# Mutating a nanobody against aspartate 1-decarboxylase

The target was bacterial aspartate 1-decarboxylase.

Target sequence: MLRTLLKAKLRGGRLTGTELHYEGSIAIDRRLMEAADILAGEQVHVLNLSNGSRLITYAIPAPAASGALALRGAAARLGQTGDEVILLTYAQVDDLEARSFRSRVVHLGKHNRLAGKTPKRKA

Starting nanobody, numbered sequentially along the chain: EVQLQASGGGLVQAGGSLRLSCAASRSISSLLEMGWYRQAPGKQRELVASIDNNGFKYYPDSVKGRFAISRDNAENTVYLQMNSLKPEDTAVYYCNTYTRRGREFWGQGTQVTVSS

Here is the predicted structure of the unmutated complex.
């Protein structure tokens, strides 16, 4: 039996842009993708704390150290620059592995920089 | 597996211009993104400009309106046009690429010195 478990969570982020007339996705600073183990094309859920919306899209890498979190295409209708967001990814995990599976929580600070050195390995 | 050759640095007076070039060892249309970073002594390397394979360009506020990145697919080269240069722009400039397979490659730096 496969279980769908939280794989990664990026907290404390703020949208840096929206580009309606561009291919739909979320552009994410690739240093943040590396920290959260998010691959290009991976499914990402975006929870918008500012307006209450939840959308499902995919990740596209943005330049390292840009601080970019930008909604593109149709997703741009569901947020605006400055909105506080949480990004989630999920994994399909076999029942045997699920009991030891650990999610990764990444905290973002000012300008969407990686914050602190508090390791988070919680389900 | 991607070799990058940066050139065009030098000494220039404040308010002047320079054009940096970054030649790639393979077709730049196959690369996901190319960009320029700079590092001044005692500071962290910072993004200066990038262009992706769709032509989308990124600039930090510190250079926006003064610097322009462009690409020439026929020459496998990315350019950084730097105008209205300031002493604060003095740094070693590095070109960088990110491939579709998630690999990052760096060129050798080129020194840019802006005198007042």
């Amino acid at each position: 039996m496969l279980r769908t478990l939280l794989k990664a969570k990026l907290r404390g982020g703020r949208l840096t842009g929206t580009e309606l007339h561009y291919e739909g996705s979320i552009a994410i600073d690739r240093r943040l993708m590396e920290a959260a183990d998010i691959l290009a094309g991976e499914q990402v859920h975006v929870l918008n704390l500012s307006n209450g919306s939840r959308l499902i899209t995919y990740a596209i890498p943005a330049p390292a150290a840009s601080g970019a979190l930008a909604l593109r295409g149709a997703a741009a209708r569901l947020g605006q620059t400055g909105d506080e967001v949480i990004l989630l990814t999920y994994a399909q995990v076999d029942d045997l592995e699920a009991r030891s599976f650990r999610s990764r929580v990444v905290h973002l600070g000012k300008h969407n920089r990686l914050a602190g050195k508090t390791p988070k390995r919680k389900a | 597996e991607v070799q990058l050759q940066a050139s065009g640095g030098g000494l220039v007076q404040a308010g002047g211009s320079l054009r940096l070039s970054c030649a790639a060892s393979r077709s730049i249309s196959s690369l996901l993104e190319m960009g320029w970073y700079r590092q001044a002594p005692g500071k962290q390397r910072e993004l200066v400009a990038s262009i992706d394979n769709n032509g989308f360009k990124y600039y930090p506020d510190s250079v926006k309106g003064r610097f322009a990145i462009s690409r020439d697919n026929a020459e496998n080269t990315v350019y950084l046009q730097m105008n209205s240069l300031k002493p604060e722009d003095t740094a070693v400039y590095y070109c960088n690429t990110y491939t579709r397979r998630g690999r990052e490659f760096w060129g050798q730096g080129t020194q840019v010195t802006v005198s007042s």

All structures and binding outcomes described here were computed, not measured in an experiment.

## Trial 1: N96Q

N96Q, in CDR3, was predicted to weaken binding relative to the starting design. Asn96 had hydrogen-bonded to Arg30, on a helix of the target. Glutamine carries the same amide one carbon farther out, which may have spoiled the fit, but the variant could not be placed reliably.

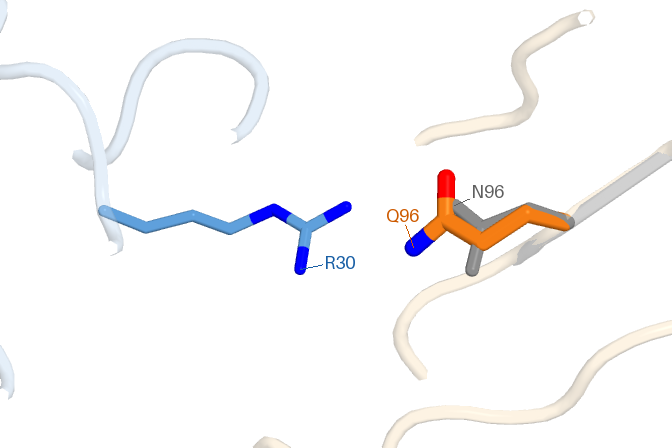
N96Q near target Arg30, overlaid on the earlier pose, with the old side chain gray, the new one orange and the target blue. The close-ups each come from a single predicted structure, whose polar contacts are dashed; the discussion ignores those that don't recur across predictions.

## Trial 2: E104Q

Predicted affinity decreased with E104Q, in CDR3. Glu104 had formed a salt bridge with target Arg30, which a neutral amide cannot do. The lost charge was the likely cause, although the variant's own contacts were uncertain.

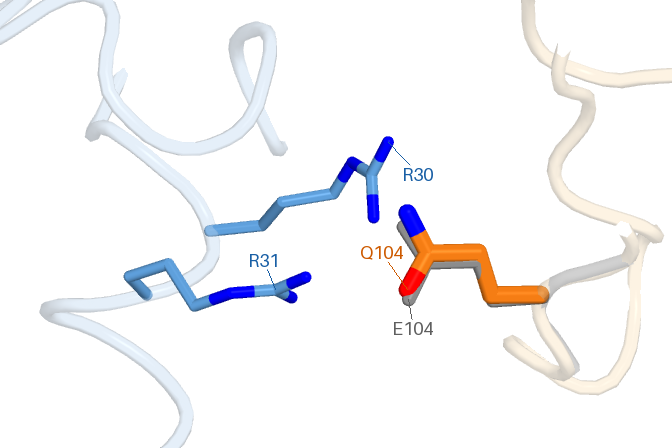
E104Q superimposed on the earlier pose, with target Arg30 and Arg31.

## Trial 3: N96R

N96R ranked worse than the starting design, and no dependable binding mode emerged. Replacing the hydrogen-bonding asparagine with a long, positive side chain could have both crowded and repelled target Arg30.

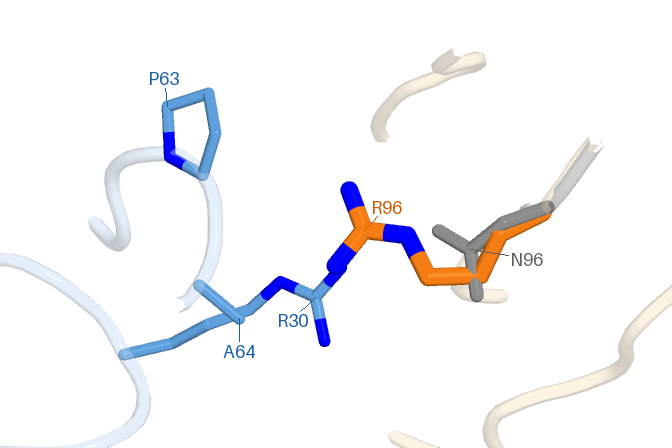
N96R laid onto the earlier pose, beside target Arg30, Pro63 and Ala64.

## Trial 4: F56L, Y58V and Y98L

F56L and Y58V in CDR2, together with Y98L in CDR3, came out behind in the prediction, leaving the starting design as the running best. Phe56 had rested against target Glu19 and Tyr22, and Tyr98 against target Arg30 and Pro61. Tyr58 had covered target Ala62 and Pro63 while hydrogen-bonding to Arg72. The smaller aliphatic replacements probably offered too little surface, but the variant's placement was unclear and no single mutation could be blamed.

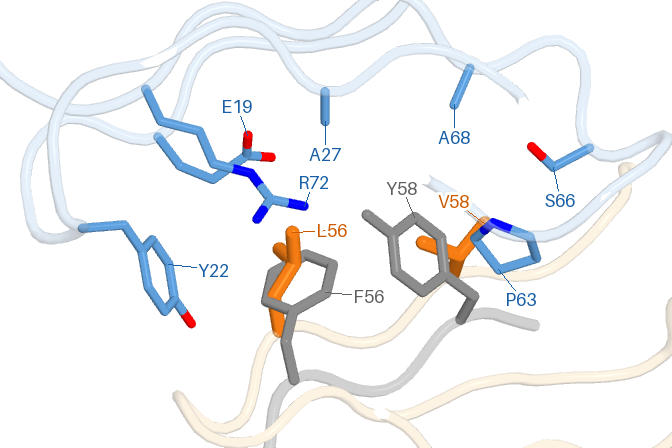
F56L and Y58V, with target residues including Glu19, Tyr22, Pro63 and Arg72.

## Trial 5: E33Y

E33Y, in CDR1, was predicted to strengthen binding greatly and became the running best. Glu33 had made a salt bridge with target Arg30. Tyr33 held that arginine through a hydrogen bond and also lay against Ala62 and Pro63 in a target loop. Aromatic rings sit well on proline and alanine, so the added nonpolar contact plausibly outweighed the lost ion pair.

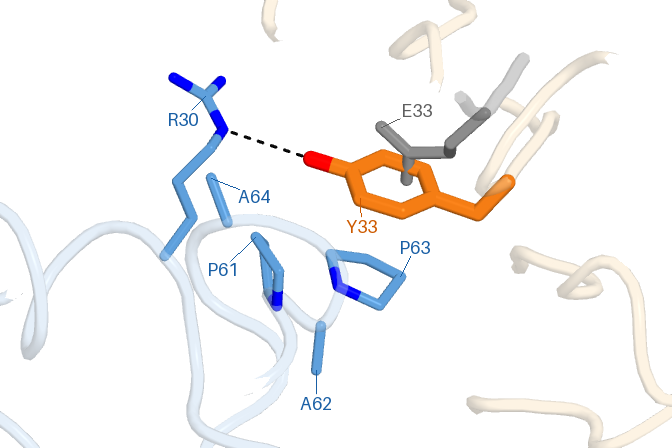
E33Y with target Arg30 and the stretch from Pro61 to Ala64.

## Trial 6: Y98L

With Y98L alone, predicted binding was sharply reduced. Leu98 still touched target Arg30 and Pro61, as the tyrosine had, but hydrogen bonds vanished elsewhere: from binder Tyr33 to target Arg30, and from binder Tyr58 to target Arg72. This suggested that the larger ring helped seat the whole interface.

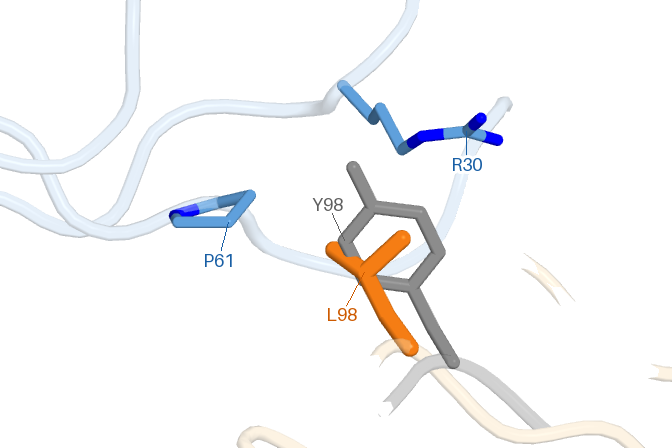
Y98L beside target Arg30 and Pro61.

## Trial 7: D52S

The CDR2 mutation D52S ranked far worse. In the running best, Asp52 formed a salt bridge with Arg72, on a target strand. Serine is shorter and uncharged, so losing that pairing was the natural explanation, though the variant gave no trustworthy structure to confirm it.

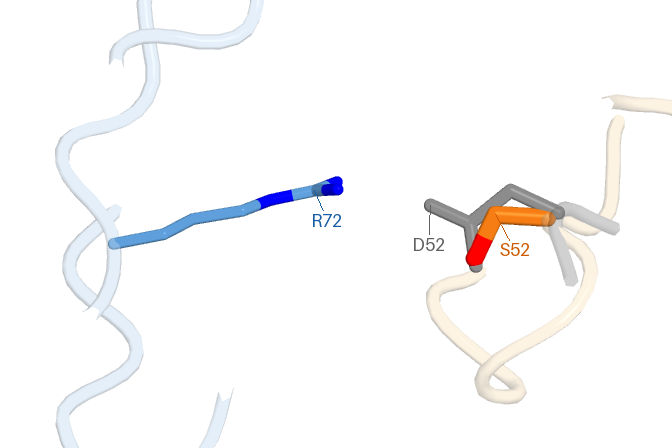
D52S overlaid on the earlier pose, with target Arg72.

## Trial 8: L32M, N54S and Y58F

Combining L32M in CDR1 with N54S and Y58F in CDR2 decreased predicted affinity. Met32 kept the contact with target Pro61, and Ser54 the one with target Tyr22. Phe58, lacking the hydroxyl, lost the hydrogen bond to target Arg72 and the contacts with Ala62, Pro63 and Ala68, retaining only Ser66. That made Y58F the leading suspect, although it was not tested alone.

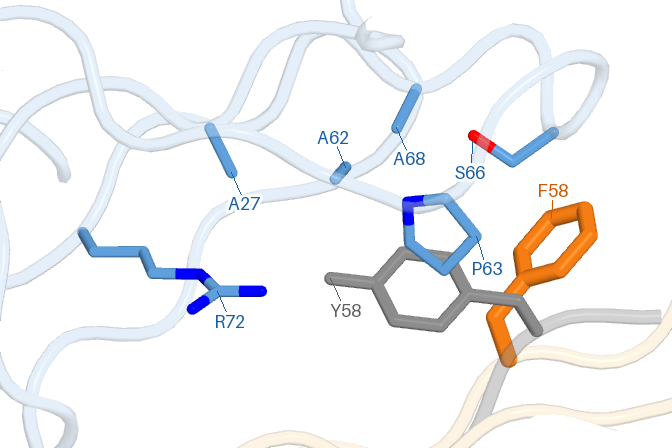
Y58F with target residues including Ala62, Pro63, Ser66, Ala68 and Arg72.

## Trial 9: L32Y, N54D and G102Q

L32Y, N54D and G102Q, one in each CDR, came out ahead in the prediction, and all were carried forward. Tyr32 kept the leucine's contact with target Pro61 and extended to Ala40. Asp54 stayed against target Tyr22 and added a salt bridge to Arg72. Where Gly102 had made no consistent contact, Gln102 met target Leu39 and Ala40 and hydrogen-bonded to the Ala40 backbone.

Elsewhere, binder Tyr33 picked up target Pro61, while binder Tyr58 let go of target Ser66. Added reach and complementary charge may both have helped, but the gain could only be credited to the set.

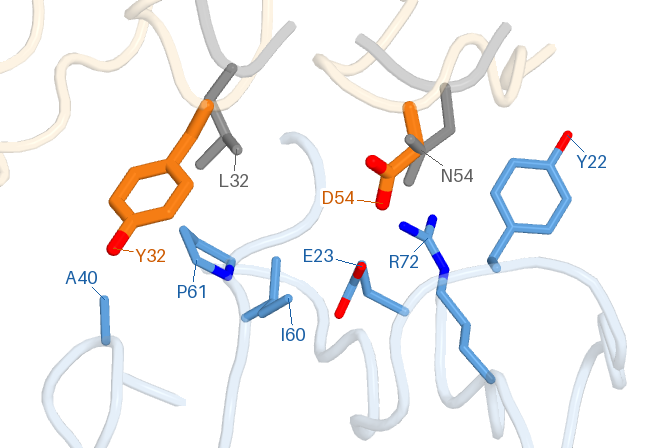
N54D and L32Y, with target residues including Tyr22, Ala40, Pro61 and Arg72.

## Trial 10: Y58D

Y58D was predicted to weaken binding. Tyr58 had lain across target Ala62, Pro63 and Ala68 and hydrogen-bonded to Arg72, whereas Asp58 merely grazed target Ser66. Despite its charge, the aspartate formed no salt bridge with that arginine, presumably because it was too short.

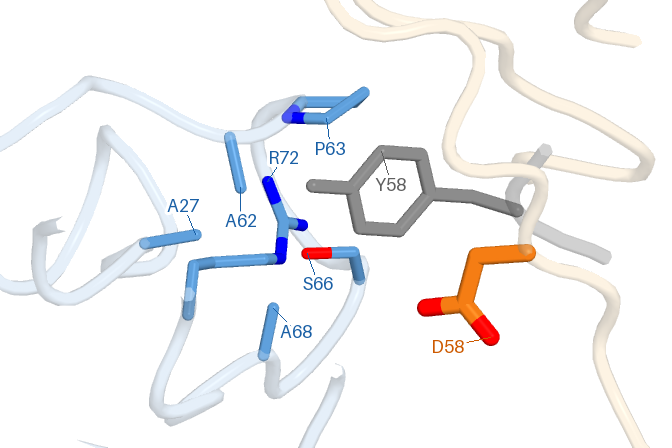
Y58D among target Ala27, Ala62, Pro63, Ser66, Ala68 and Arg72.

## Trial 11: S50G

Predicted affinity increased with S50G, in CDR2, and this variant became the running best. Ser50 had sat against target Pro63, which Gly50 hardly reached. Binder Tyr33, however, gained packing against target Arg30 and a hydrogen bond to the backbone of Ala64. Removing the serine side chain may have let the tyrosine settle more closely onto the target.

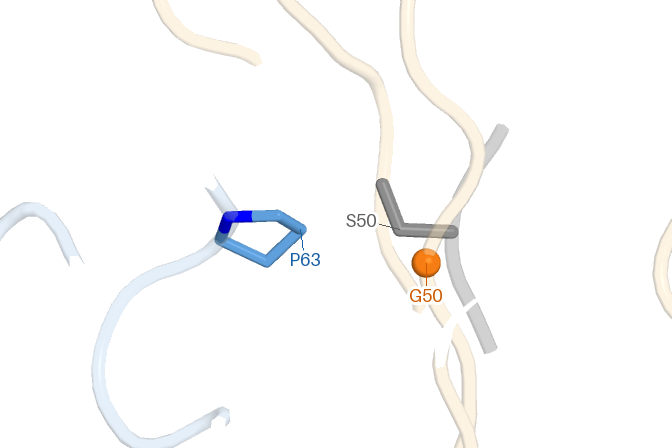
S50G next to target Pro63.

## Trial 12: D52V, F56Y and Y98L

Together, D52V, F56Y and Y98L ranked worse than the running best. Val52 gave up the salt bridge to target Arg72, only brushing that residue and Pro63. Phe56 had by now been leaning on target Arg72, whereas Tyr56 contacted target Glu19 and Tyr22, with a hydrogen bond to the glutamate.

Leu98 kept its contacts with target Arg30 and Pro61, but binder Tyr33 again lost its hydrogen bond to that arginine. The losses echoed trials 6 and 7, leaving the effect of F56Y itself unresolved.

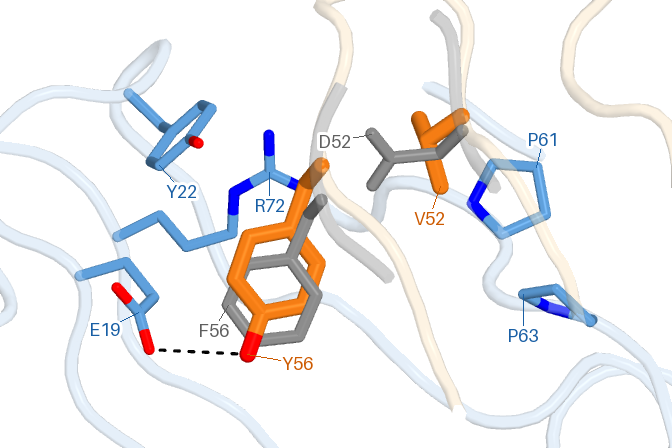
F56Y and D52V with target Glu19, Tyr22, Pro61, Pro63 and Arg72.

## Trial 13: D54E

D54E left predicted binding essentially unchanged, and Asp54 was retained. The longer Glu54 still touched target Tyr22 but no longer paired with Arg72. The salt bridge from this position therefore appeared dispensable, in contrast to the one from binder Asp52.

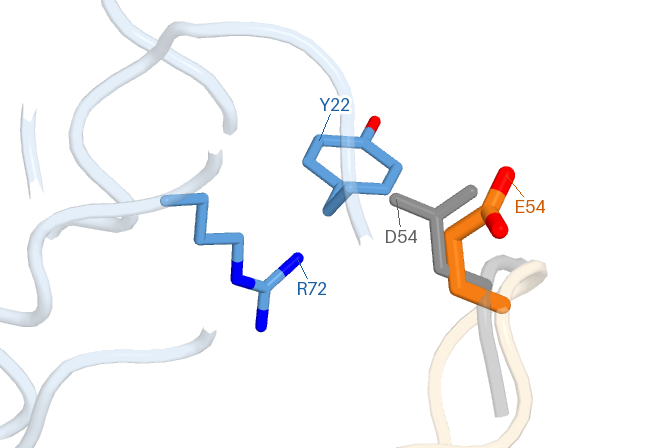
D54E with target Tyr22 and Arg72.

## Trial 14: Q102Y

Q102Y ranked about level with the running best, which kept its glutamine. Tyr102 contacted target Ala40 but lacked the glutamine's backbone hydrogen bond and its contact with Leu39. Either those interactions contributed little or the ring made up for them.

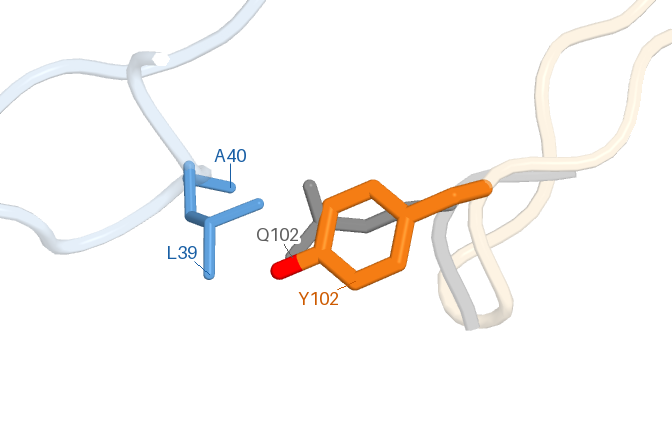
Q102Y beside target Leu39 and Ala40.

## Trial 15: Y33Q

Predicted binding was reduced by Y33Q. Gln33 still hydrogen-bonded to target Arg30 and touched Pro63, and it added a hydrogen bond to the Pro61 backbone. Gone were the ring's packing against target Arg30, Pro61 and Ala62 and the bond to the Ala64 backbone. Since glutamate and glutamine both engaged the arginine yet trailed tyrosine, broad coverage of the loop was probably what distinguished it.

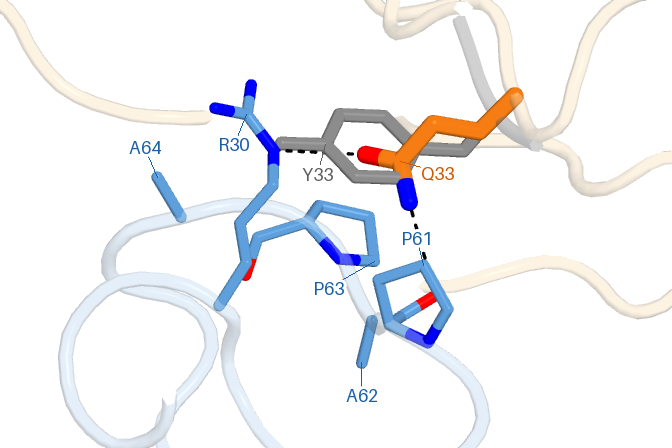
Y33Q with target Arg30, Pro61, Ala62, Pro63 and Ala64.

## Trial 16: G50I, D52Y and Y58I

The CDR2 combination of G50I, D52Y and Y58I came out far behind in the prediction. Ile50 pressed against target Pro63, where glycine had left room. Tyr52 exchanged the salt bridge to target Arg72 for contact with Ile60 and a hydrogen bond to the Pro61 backbone. Ile58 lost the tyrosine's loop packing and its bond to target Arg72, just skimming Ala68.

Binder Asp54 gained a hydrogen bond to the backbone of target Glu23, but binder Tyr33 lost its packing against target Arg30 and Pro61 and its bond to Ala64. Bulk at position 50 may have displaced that ring, though the mutations' effects could not be separated.

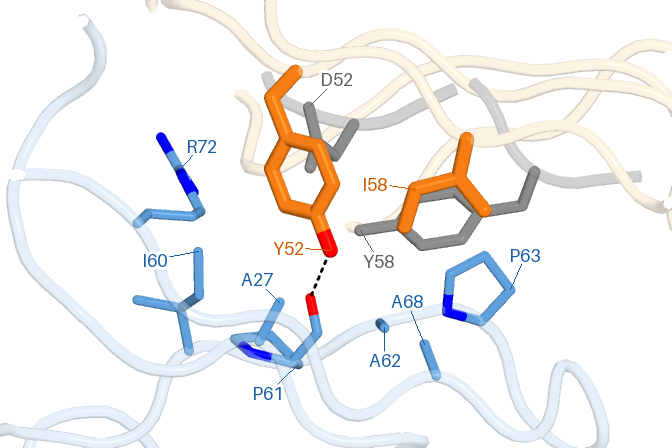
Y58I and D52Y, with target residues including Ile60, Pro61, Pro63, Ala68 and Arg72.

## Trial 17: Y58D

Y58D, now made in the design carrying Gly50, was predicted to weaken binding greatly. Here Tyr58 had spanned target Ala62, Pro63, Ser66 and Ala68 while hydrogen-bonding to Arg72. A short, charged side chain was presumably a poor match for this largely nonpolar patch. With no convincing placement for the variant, contacts could not explain why the penalty exceeded that in trial 10.

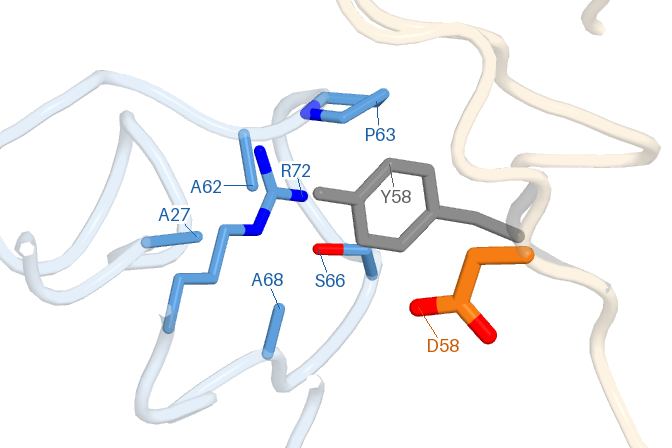
Y58D superimposed on the earlier pose, with target residues including Ala62, Pro63, Ser66, Ala68 and Arg72.

## The final design

The overall best came from trial 11 and carried L32Y, E33Y, S50G, N54D and G102Q. It ranked far better than the starting nanobody, and its interface was predicted with confidence.

Final sequence: EVQLQASGGGLVQAGGSLRLSCAASRSISSLYYMGWYRQAPGKQRELVAGIDNDGFKYYPDSVKGRFAISRDNAENTVYLQMNSLKPEDTAVYYCNTYTRRQREFWGQGTQVTVSS

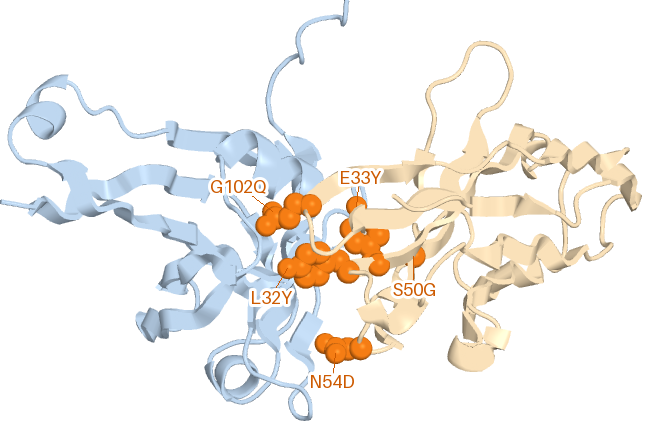
The whole final complex, with the target pale blue, the binder pale orange and the side chains that differ from the start as orange spheres.

## What this target wants from a binder

The predictions favored aromatic coverage of the target loop around Pro61 to Ala64, with polar partners for target Arg30 and Arg72. Binder Tyr33 and Tyr58 served both needs, each laying a ring on the loop and hydrogen-bonding to an arginine. Tyr98 appeared to support them in a way leucine could not, and glycine was preferred to serine at binder position 50, probably for the room it left.

Acidic side chains were favored at binder position 52, facing target Arg72, and at position 104, facing target Arg30. Binder Tyr32, Asp54 and Gln102 helped as a group, though position 54 also tolerated glutamate and position 102 tyrosine.

The predictions argued against shrinking the binder's tyrosines at 33, 58 and 98, neutralizing Asp52 or Glu104, and, at least in the starting design, lengthening Asn96 to glutamine or arginine.